Student: The target is a carboxypeptidase-like regulatory domain-containing protein from a Chitinophagaceae bacterium.

Target sequence: MRKFVLITGLLLSGYIVHAQTYYAVMVLDAKDGSPITGATIKIKSTGVILVTSQSGNAVVQASPTDSLHIQSKGYKDREISLVNQSQAISIVMVSAPKIVASKPKKKKH

Starting minibinder: SLEQLKHIIKSFPKNERKALEKLFDKALKEIEKDPDEKKLRKRFKKILKNFKGFSPKARFFAKFILDMLLEMASQ

Here is the predicted structure of the unmutated complex.
Amino acid sequence: MRKFVLITGLLLSGYIVHAQTYYAVMVLDAKDGSPITGATIKIKSTGVILVTSQSGNAVVQASPTDSLHIQSKGYKDREISLVNQSQAISIVMVSAPKIVASKPKKKKH
Amino acid sequence: SLEQLKHIIKSFPKNERKALEKLFDKALKEIEKDPDEKKLRKRFKKILKNFKGFSPKARFFAKFILDMLLEMASQ
Repeated sequence: MRKFVLITGLLLSGYIVHAQTYYAVMVLDAKDGSPITGATIKIKSTGVILVTSQSGNAVVQASPTDSLHIQSKGYKDREISLVNQSQAISIVMVSAPKIVASKPKKKKH
Repeated sequence: SLEQLKHIIKSFPKNERKALEKLFDKALKEIEKDPDEKKLRKRFKKILKNFKGFSPKARFFAKFILDMLLEMASQ
């Protein structure tokens, strides 16, 4: 008399593969197109942070299902989904609006 | 790194992949010949001009490669 005990748990654990690839990311000022040095690029799923070079460039290793959070002082934060993105991405950053109390009119003579 | 850039080249169509590989190799040879940053910028601008007939993404990535290589050479 043969008893069949099926262990299906092994097959379930083998189907999840998180492919990662590289993305060439350039971060630019929206106004003049100049590169933004020292911008941080955070990979949302892992929390890994990269910093852009003097040319505004970084190479990011991430899953095509991930998102990037880009921050730089004086700019609005940006979040970019990698879904359906090419592996060469330019990210344009808009200056953060300043809400400052009006500067007193000081005239130094 | 250089290997990461080579990996991204593979994401392009075959004709653009060949052109990007040639650009990569030519840029490395120019750096080896004369690492002077000012002269390299001029030569890289000429190399980049040859990409006018390619897709905007290929032209963007060609510039990305050249900028990264120039930064590495200036170290």

Tutor: All structures and binding effects here come from computation rather than measurement.

Student: The first mutant changes the binder's H to R at position 7 and E to M at 71. H7, in helix 1, rests on target Y22; E71, in helix 4, hydrogen-bonds to target S53 and S55. True or false: this would favor binding.

Tutor: False; predicted binding is far worse, with no reliable pose. Methionine cannot replace glutamate's hydrogen bonds, a plausible cause, though R7 may contribute.

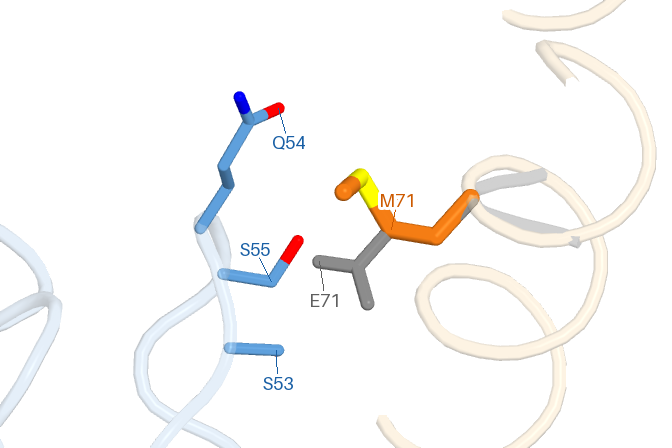
E to M at 71, overlaid on the parent pose near S53 and S55, with the old side chain gray, the new orange and target residues blue. Each close-up shows one of several predicted models, with close polar atoms joined by dashes; the text follows the consensus of the predictions, so the two can differ.

Student: Do I to N at 8 and F to I at 64 cost us anything? I8 packs against target Y22, Y23, A24 and Q87, and F64 against A24, V25, N57 and V59.

Tutor: Yes, much predicted binding is lost, and the placement becomes uncertain. A polar amide and a smaller, branched side chain probably cover these strands poorly.

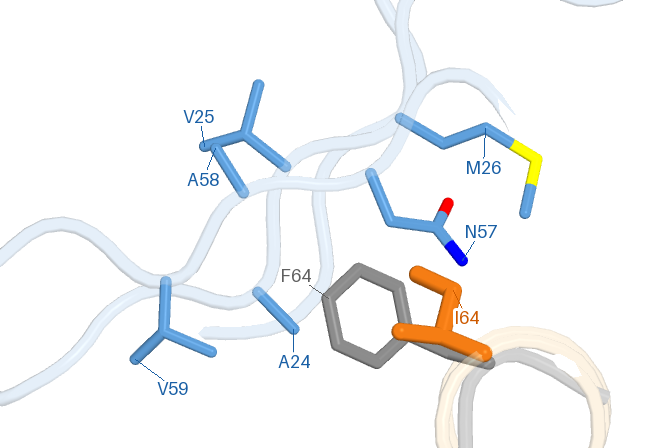
F to I at 64, overlaid on the parent pose near target A24, V25, N57 and V59.

Student: Q4 lies against target Y22 and V59, while loop residue F12 grazes A88. Does binding get worse or better with Q to E at 4 and F to Y at 12?

Tutor: Much worse, most likely. Both keep their contacts, but binder I8 and S11 lose target Q87. The added charge or hydroxyl may shift helix 1.

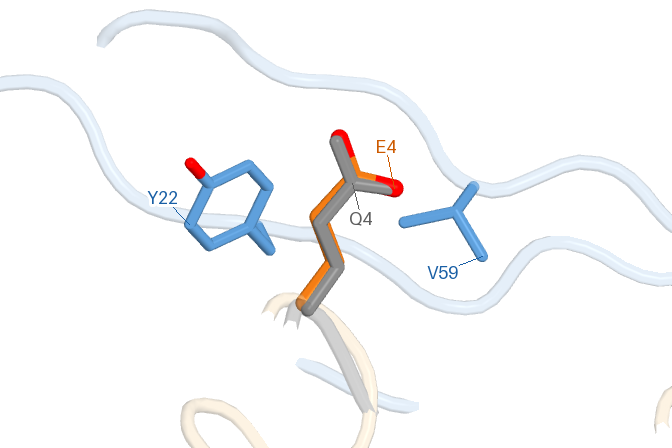
Q to E at 4, with target Y22 and V59.

Student: D67 touches target S55, beside E71's hydrogen bonds. True or false: D to K at 67 with E to Y at 71 would favor binding.

Tutor: False; it is predicted to disfavor binding heavily, leaving no trustworthy pose. Lysine reverses a charge, and bulky tyrosine probably cannot meet the serines as glutamate does.

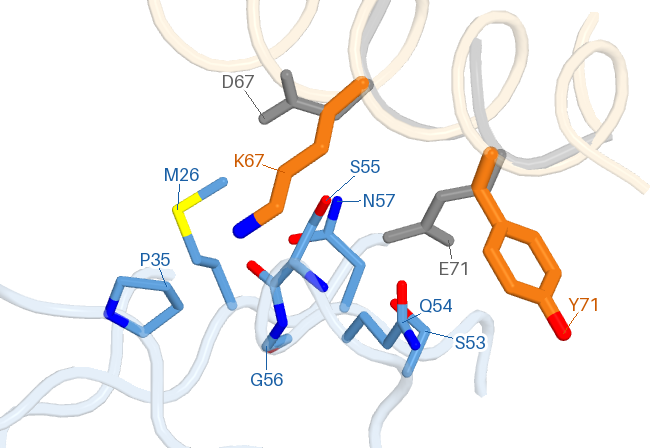
D to K at 67 and E to Y at 71, overlaid on the parent pose near target S53, Q54 and S55.

Student: I8 and F61 both pack on target A24, and F61 also on A88. Is there a cost to I to K at 8 with F to Y at 61?

Tutor: Yes, a large predicted loss, with no clear docking position. Burying a charge or a hydroxyl against these alanines is probably unfavorable.

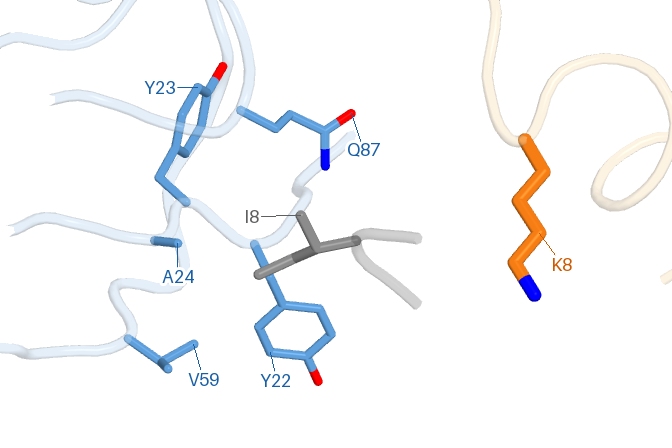
I to K at 8, overlaid on the parent pose near target Y22, Y23, A24 and Q87.

Student: F60 covers target M26, A88, I89 and S90, and D67 touches S55. Is binding worse or better with F to M at 60 and D to N at 67?

Tutor: Better, most likely, and this becomes the parent sequence. Both keep their partners, and binder F64 gains target A58. Flexible methionine may let the helix settle, or removing the charge may help; the effects cannot be separated.

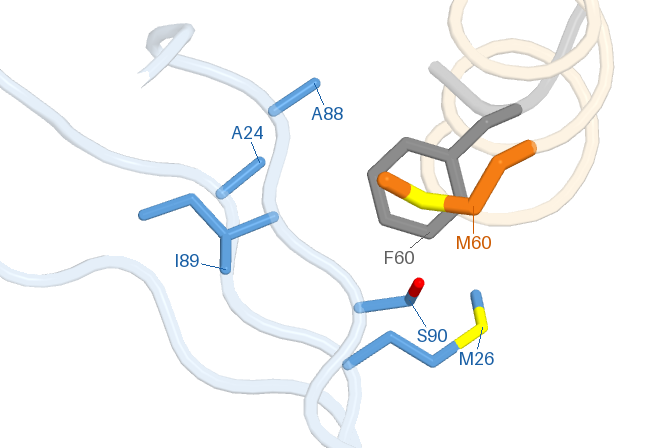
F to M at 60, with target M26, A88, I89 and S90.

Student: True or false: relative to this parent sequence, M to F at 60 with N to M at 67 would favor binding. M60 sits on that same patch, and N67 on target S55.

Tutor: False; predicted binding is worse. The contacts persist, so they don't explain it. Perhaps the ring fits less well, or S55 prefers a polar neighbor.

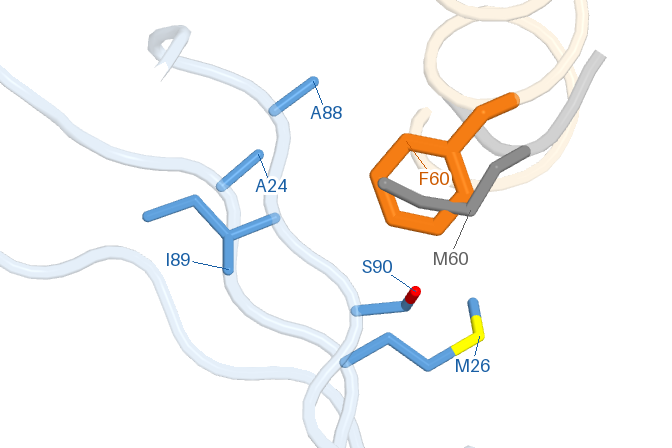
M to F at 60, with target M26, A88, I89 and S90.

Student: Do I to V at 8 and F to M at 64 cost anything? I8 spans target Y22 to A24 and Q87; F64 now spans A24 to M26 and N57 to V59.

Tutor: Yes, predicted binding falls sharply. V8 loses Y23, and M64 loses A58 and V59. Both remain hydrophobic, so size and shape seem to matter too.

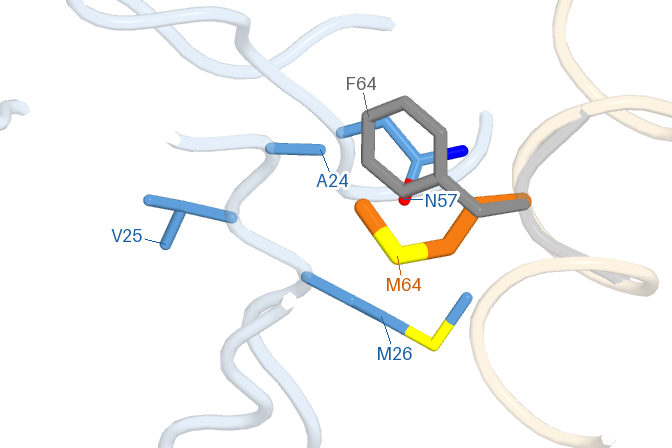
F to M at 64, with the parent overlaid on the new pose, near target A24, V25, M26 and N57.

Student: What about I to T at 8 and M to T at 60, which pack around target A24 and A88 respectively: worse or better?

Tutor: Far worse, most likely, and no dependable pose emerges. Threonine is shorter and more polar, so it probably leaves both patches underfilled.

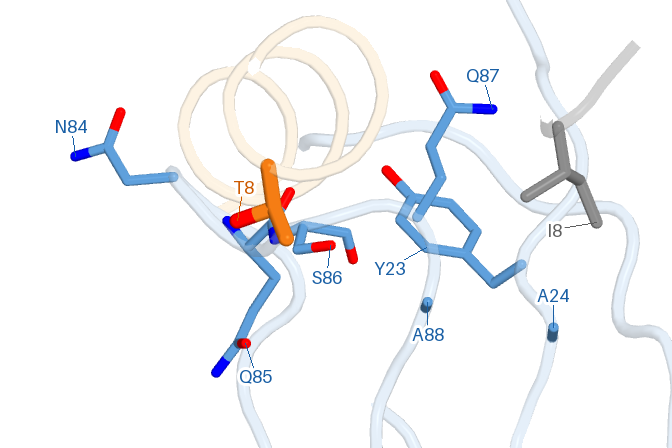
I to T at 8, overlaid on the parent pose near target Y23, A24 and Q87.

Student: M60 reaches target M26 and A88 to S90; F61 covers A24 and A88. True or false: M to L at 60 with F to I at 61 would favor binding.

Tutor: False; the prediction is much worse. L60 keeps its partners and binder S11 gains a hydrogen bond to target Q87, but I61 only brushes the alanines. Isoleucine may lack the reach.

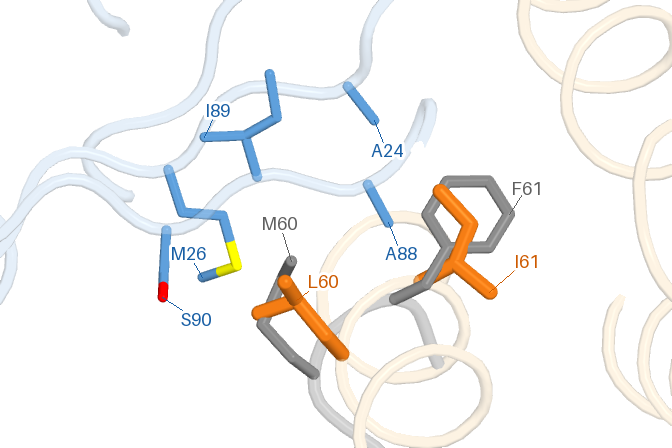
M to L at 60 and F to I at 61, with target A24, M26 and A88 to S90.

Student: Do we lose anything with F to M at 61 and M to S at 68? F61 rests on those alanines, and M68 on target N57.

Tutor: No, it gains predicted binding and becomes the parent sequence. M61 still packs on both alanines, while S68 hardly reaches N57. An unbranched chain may fit the alanines better, or trimming 68 may relieve crowding.

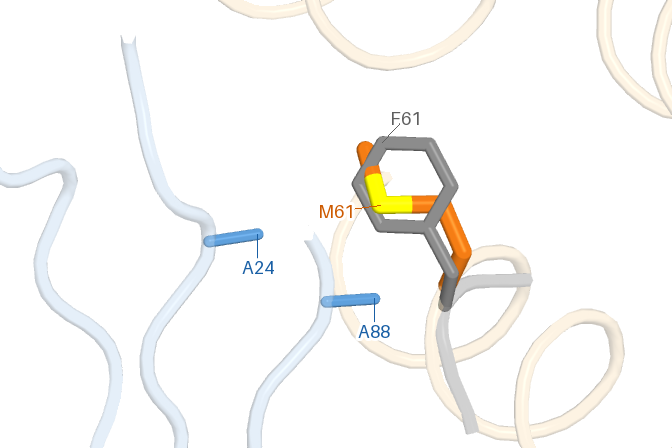
F to M at 61, with target A24 and A88.

Student: Q4 contacts target Y22 and V59, and E71 bonds to the serines. Does binding get worse or better with Q to R at 4 and E to K at 71?

Tutor: Much worse, most likely; the binder finds no convincing position. Lysine cannot accept hydrogen bonds as glutamate does, and arginine may crowd Y22.

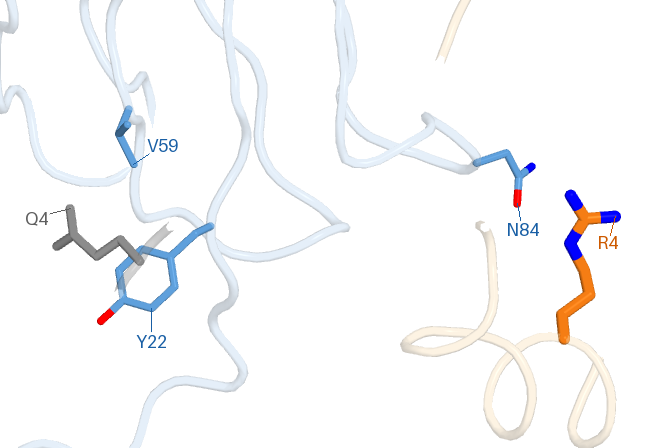
Q to R at 4, overlaid on the parent pose near target Y22 and V59.

Student: True or false: Q to I at 4 with L to R at 5 would favor binding. Q4 lies on target Y22 and V59, and L5 skims V59.

Tutor: False; predicted binding drops steeply, and the pose is unresolved. Branched isoleucine may fit poorly, or arginine may disturb the packing of helix 1.

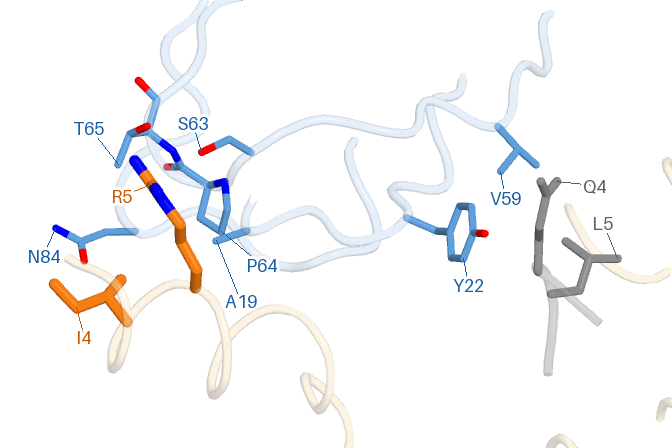
Q to I at 4 and L to R at 5, overlaid on the parent pose near target Y22 and V59.

Student: K6 has no lasting target contact, and H7 rests on target Y22. Do K to R at 6 and H to E at 7 cost anything?

Tutor: No cost; predicted binding holds, and the parent sequence stays. R6 remains out of contact and E7 still packs on Y22, so histidine seems dispensable. That hints that losing E71 hurt the first mutant, although R7 is never tested alone.

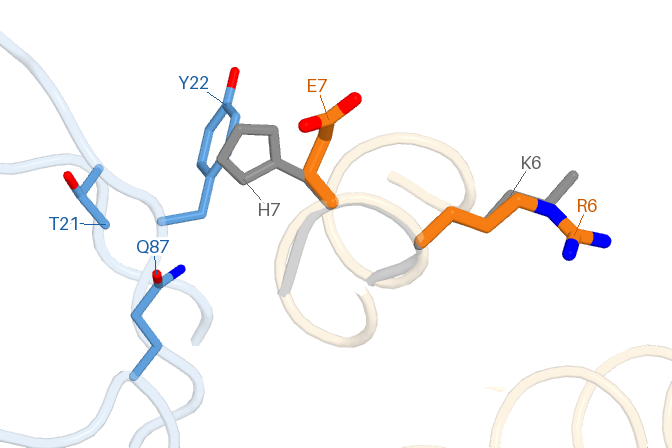
K to R at 6 and H to E at 7, with target T21, Y22 and Q87.

Student: F12 now packs on target A88, and E71 bonds to S53 and S55. Worse or better with F to S at 12 and E to S at 71?

Tutor: Far worse, most likely. S12 only grazes target Q87, and S71 seems too short to keep the hydrogen bonds. Binder M61 gains Q87, but I8 and S11 lose it and Q4 loses Y22, suggesting that helix 1 shifts.

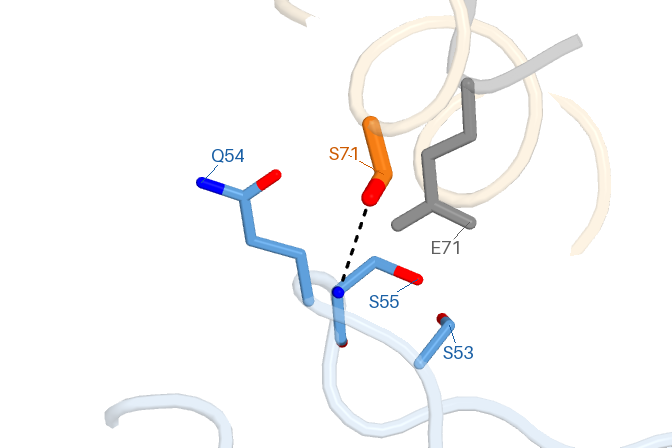
E to S at 71, with target S53, Q54 and S55.

Student: Neither L2 in helix 1 nor D25 in helix 2 steadily contacts the target. True or false: L to I at 2 with D to N at 25 would favor binding.

Tutor: False; predicted binding is about the same, so we keep the parent sequence. Both stay off the interface, which probably explains the tolerance.

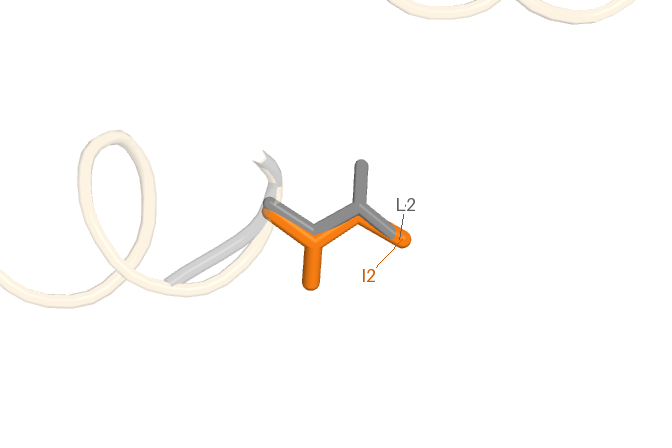
L to I at 2, with no target residue close enough to draw.

Student: S68 skims target N57, near E71's bonds to the serines. Do S to P at 68 and E to N at 71 cost us anything?

Tutor: Yes, a great deal of predicted binding, and no pose is credible. Proline may kink helix 4, and asparagine may fall short of the serines.

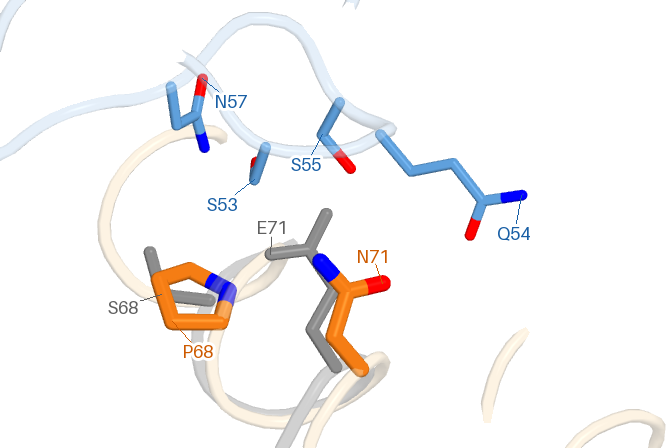
S to P at 68 and E to N at 71, overlaid on the parent pose near target S53, S55 and N57.

Student: L5 brushes target V59, and M61 covers A24 and A88. Is binding worse or better with L to R at 5 and M to E at 61?

Tutor: Much worse, most likely, with the binder's position in doubt. Glutamate would bury a charge against nonpolar alanines, though R5 also appears in an earlier large loss and may share the blame.

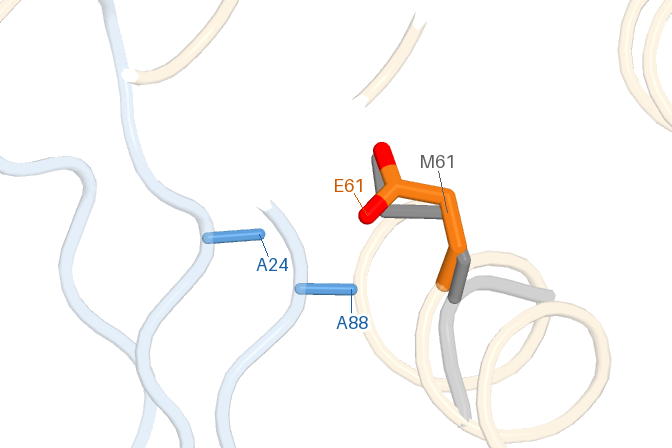
M to E at 61, overlaid on the parent pose near target A24 and A88.

Student: K18 in helix 2 makes no stable target contact, and K57 touches target S86. True or false: K to R at 18 with K to N at 57 would favor binding.

Tutor: False; predicted binding is essentially unaffected, and the parent sequence stands. R18 stays clear, while the binder's N57 just brushes target S86 and A88. This edge contact appears to contribute little.

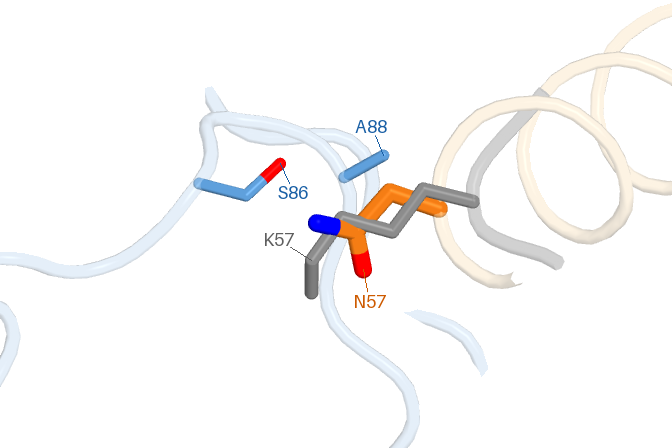
K to N at 57, with target S86 and A88.

Student: Which design is best overall?

Tutor: The one carrying F to M at 60 and 61, D to N at 67 and M to S at 68. Its predicted binding is far better than the starting design's, with a confidently modelled interface.

Final sequence: SLEQLKHIIKSFPKNERKALEKLFDKALKEIEKDPDEKKLRKRFKKILKNFKGFSPKARMMAKFILNSLLEMASQ

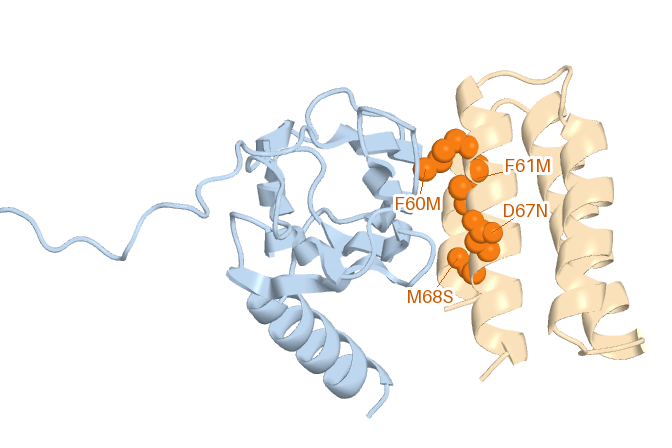
The final complex, with the target pale blue, the binder pale orange and the changed side chains as orange spheres.

Student: What does this target want from a binder?

Tutor: The predictions favor close hydrophobic packing across its strands. Binder I8 covers target Y22 to A24, and aromatic F64 spans A24 to M26 and N57 to V59, with a backbone hydrogen bond to N57. Flexible methionines at 60 and 61 suit the surface around M26, A24 and A88. At the edges, the predictions favor Q4 against Y22, F12 against A88, and E71 hydrogen-bonding to S53 and S55, with neutral N67 and small S68 nearby. Binder positions 2, 6, 7, 18, 25 and 57 tolerate some change.

Every mutant has paired changes, so individual roles remain inferences. Still, the predictions argue against replacing E71, shrinking 8 or 64, putting charged or polar groups into the hydrophobic center, and placing arginine at 5 or proline in helix 4.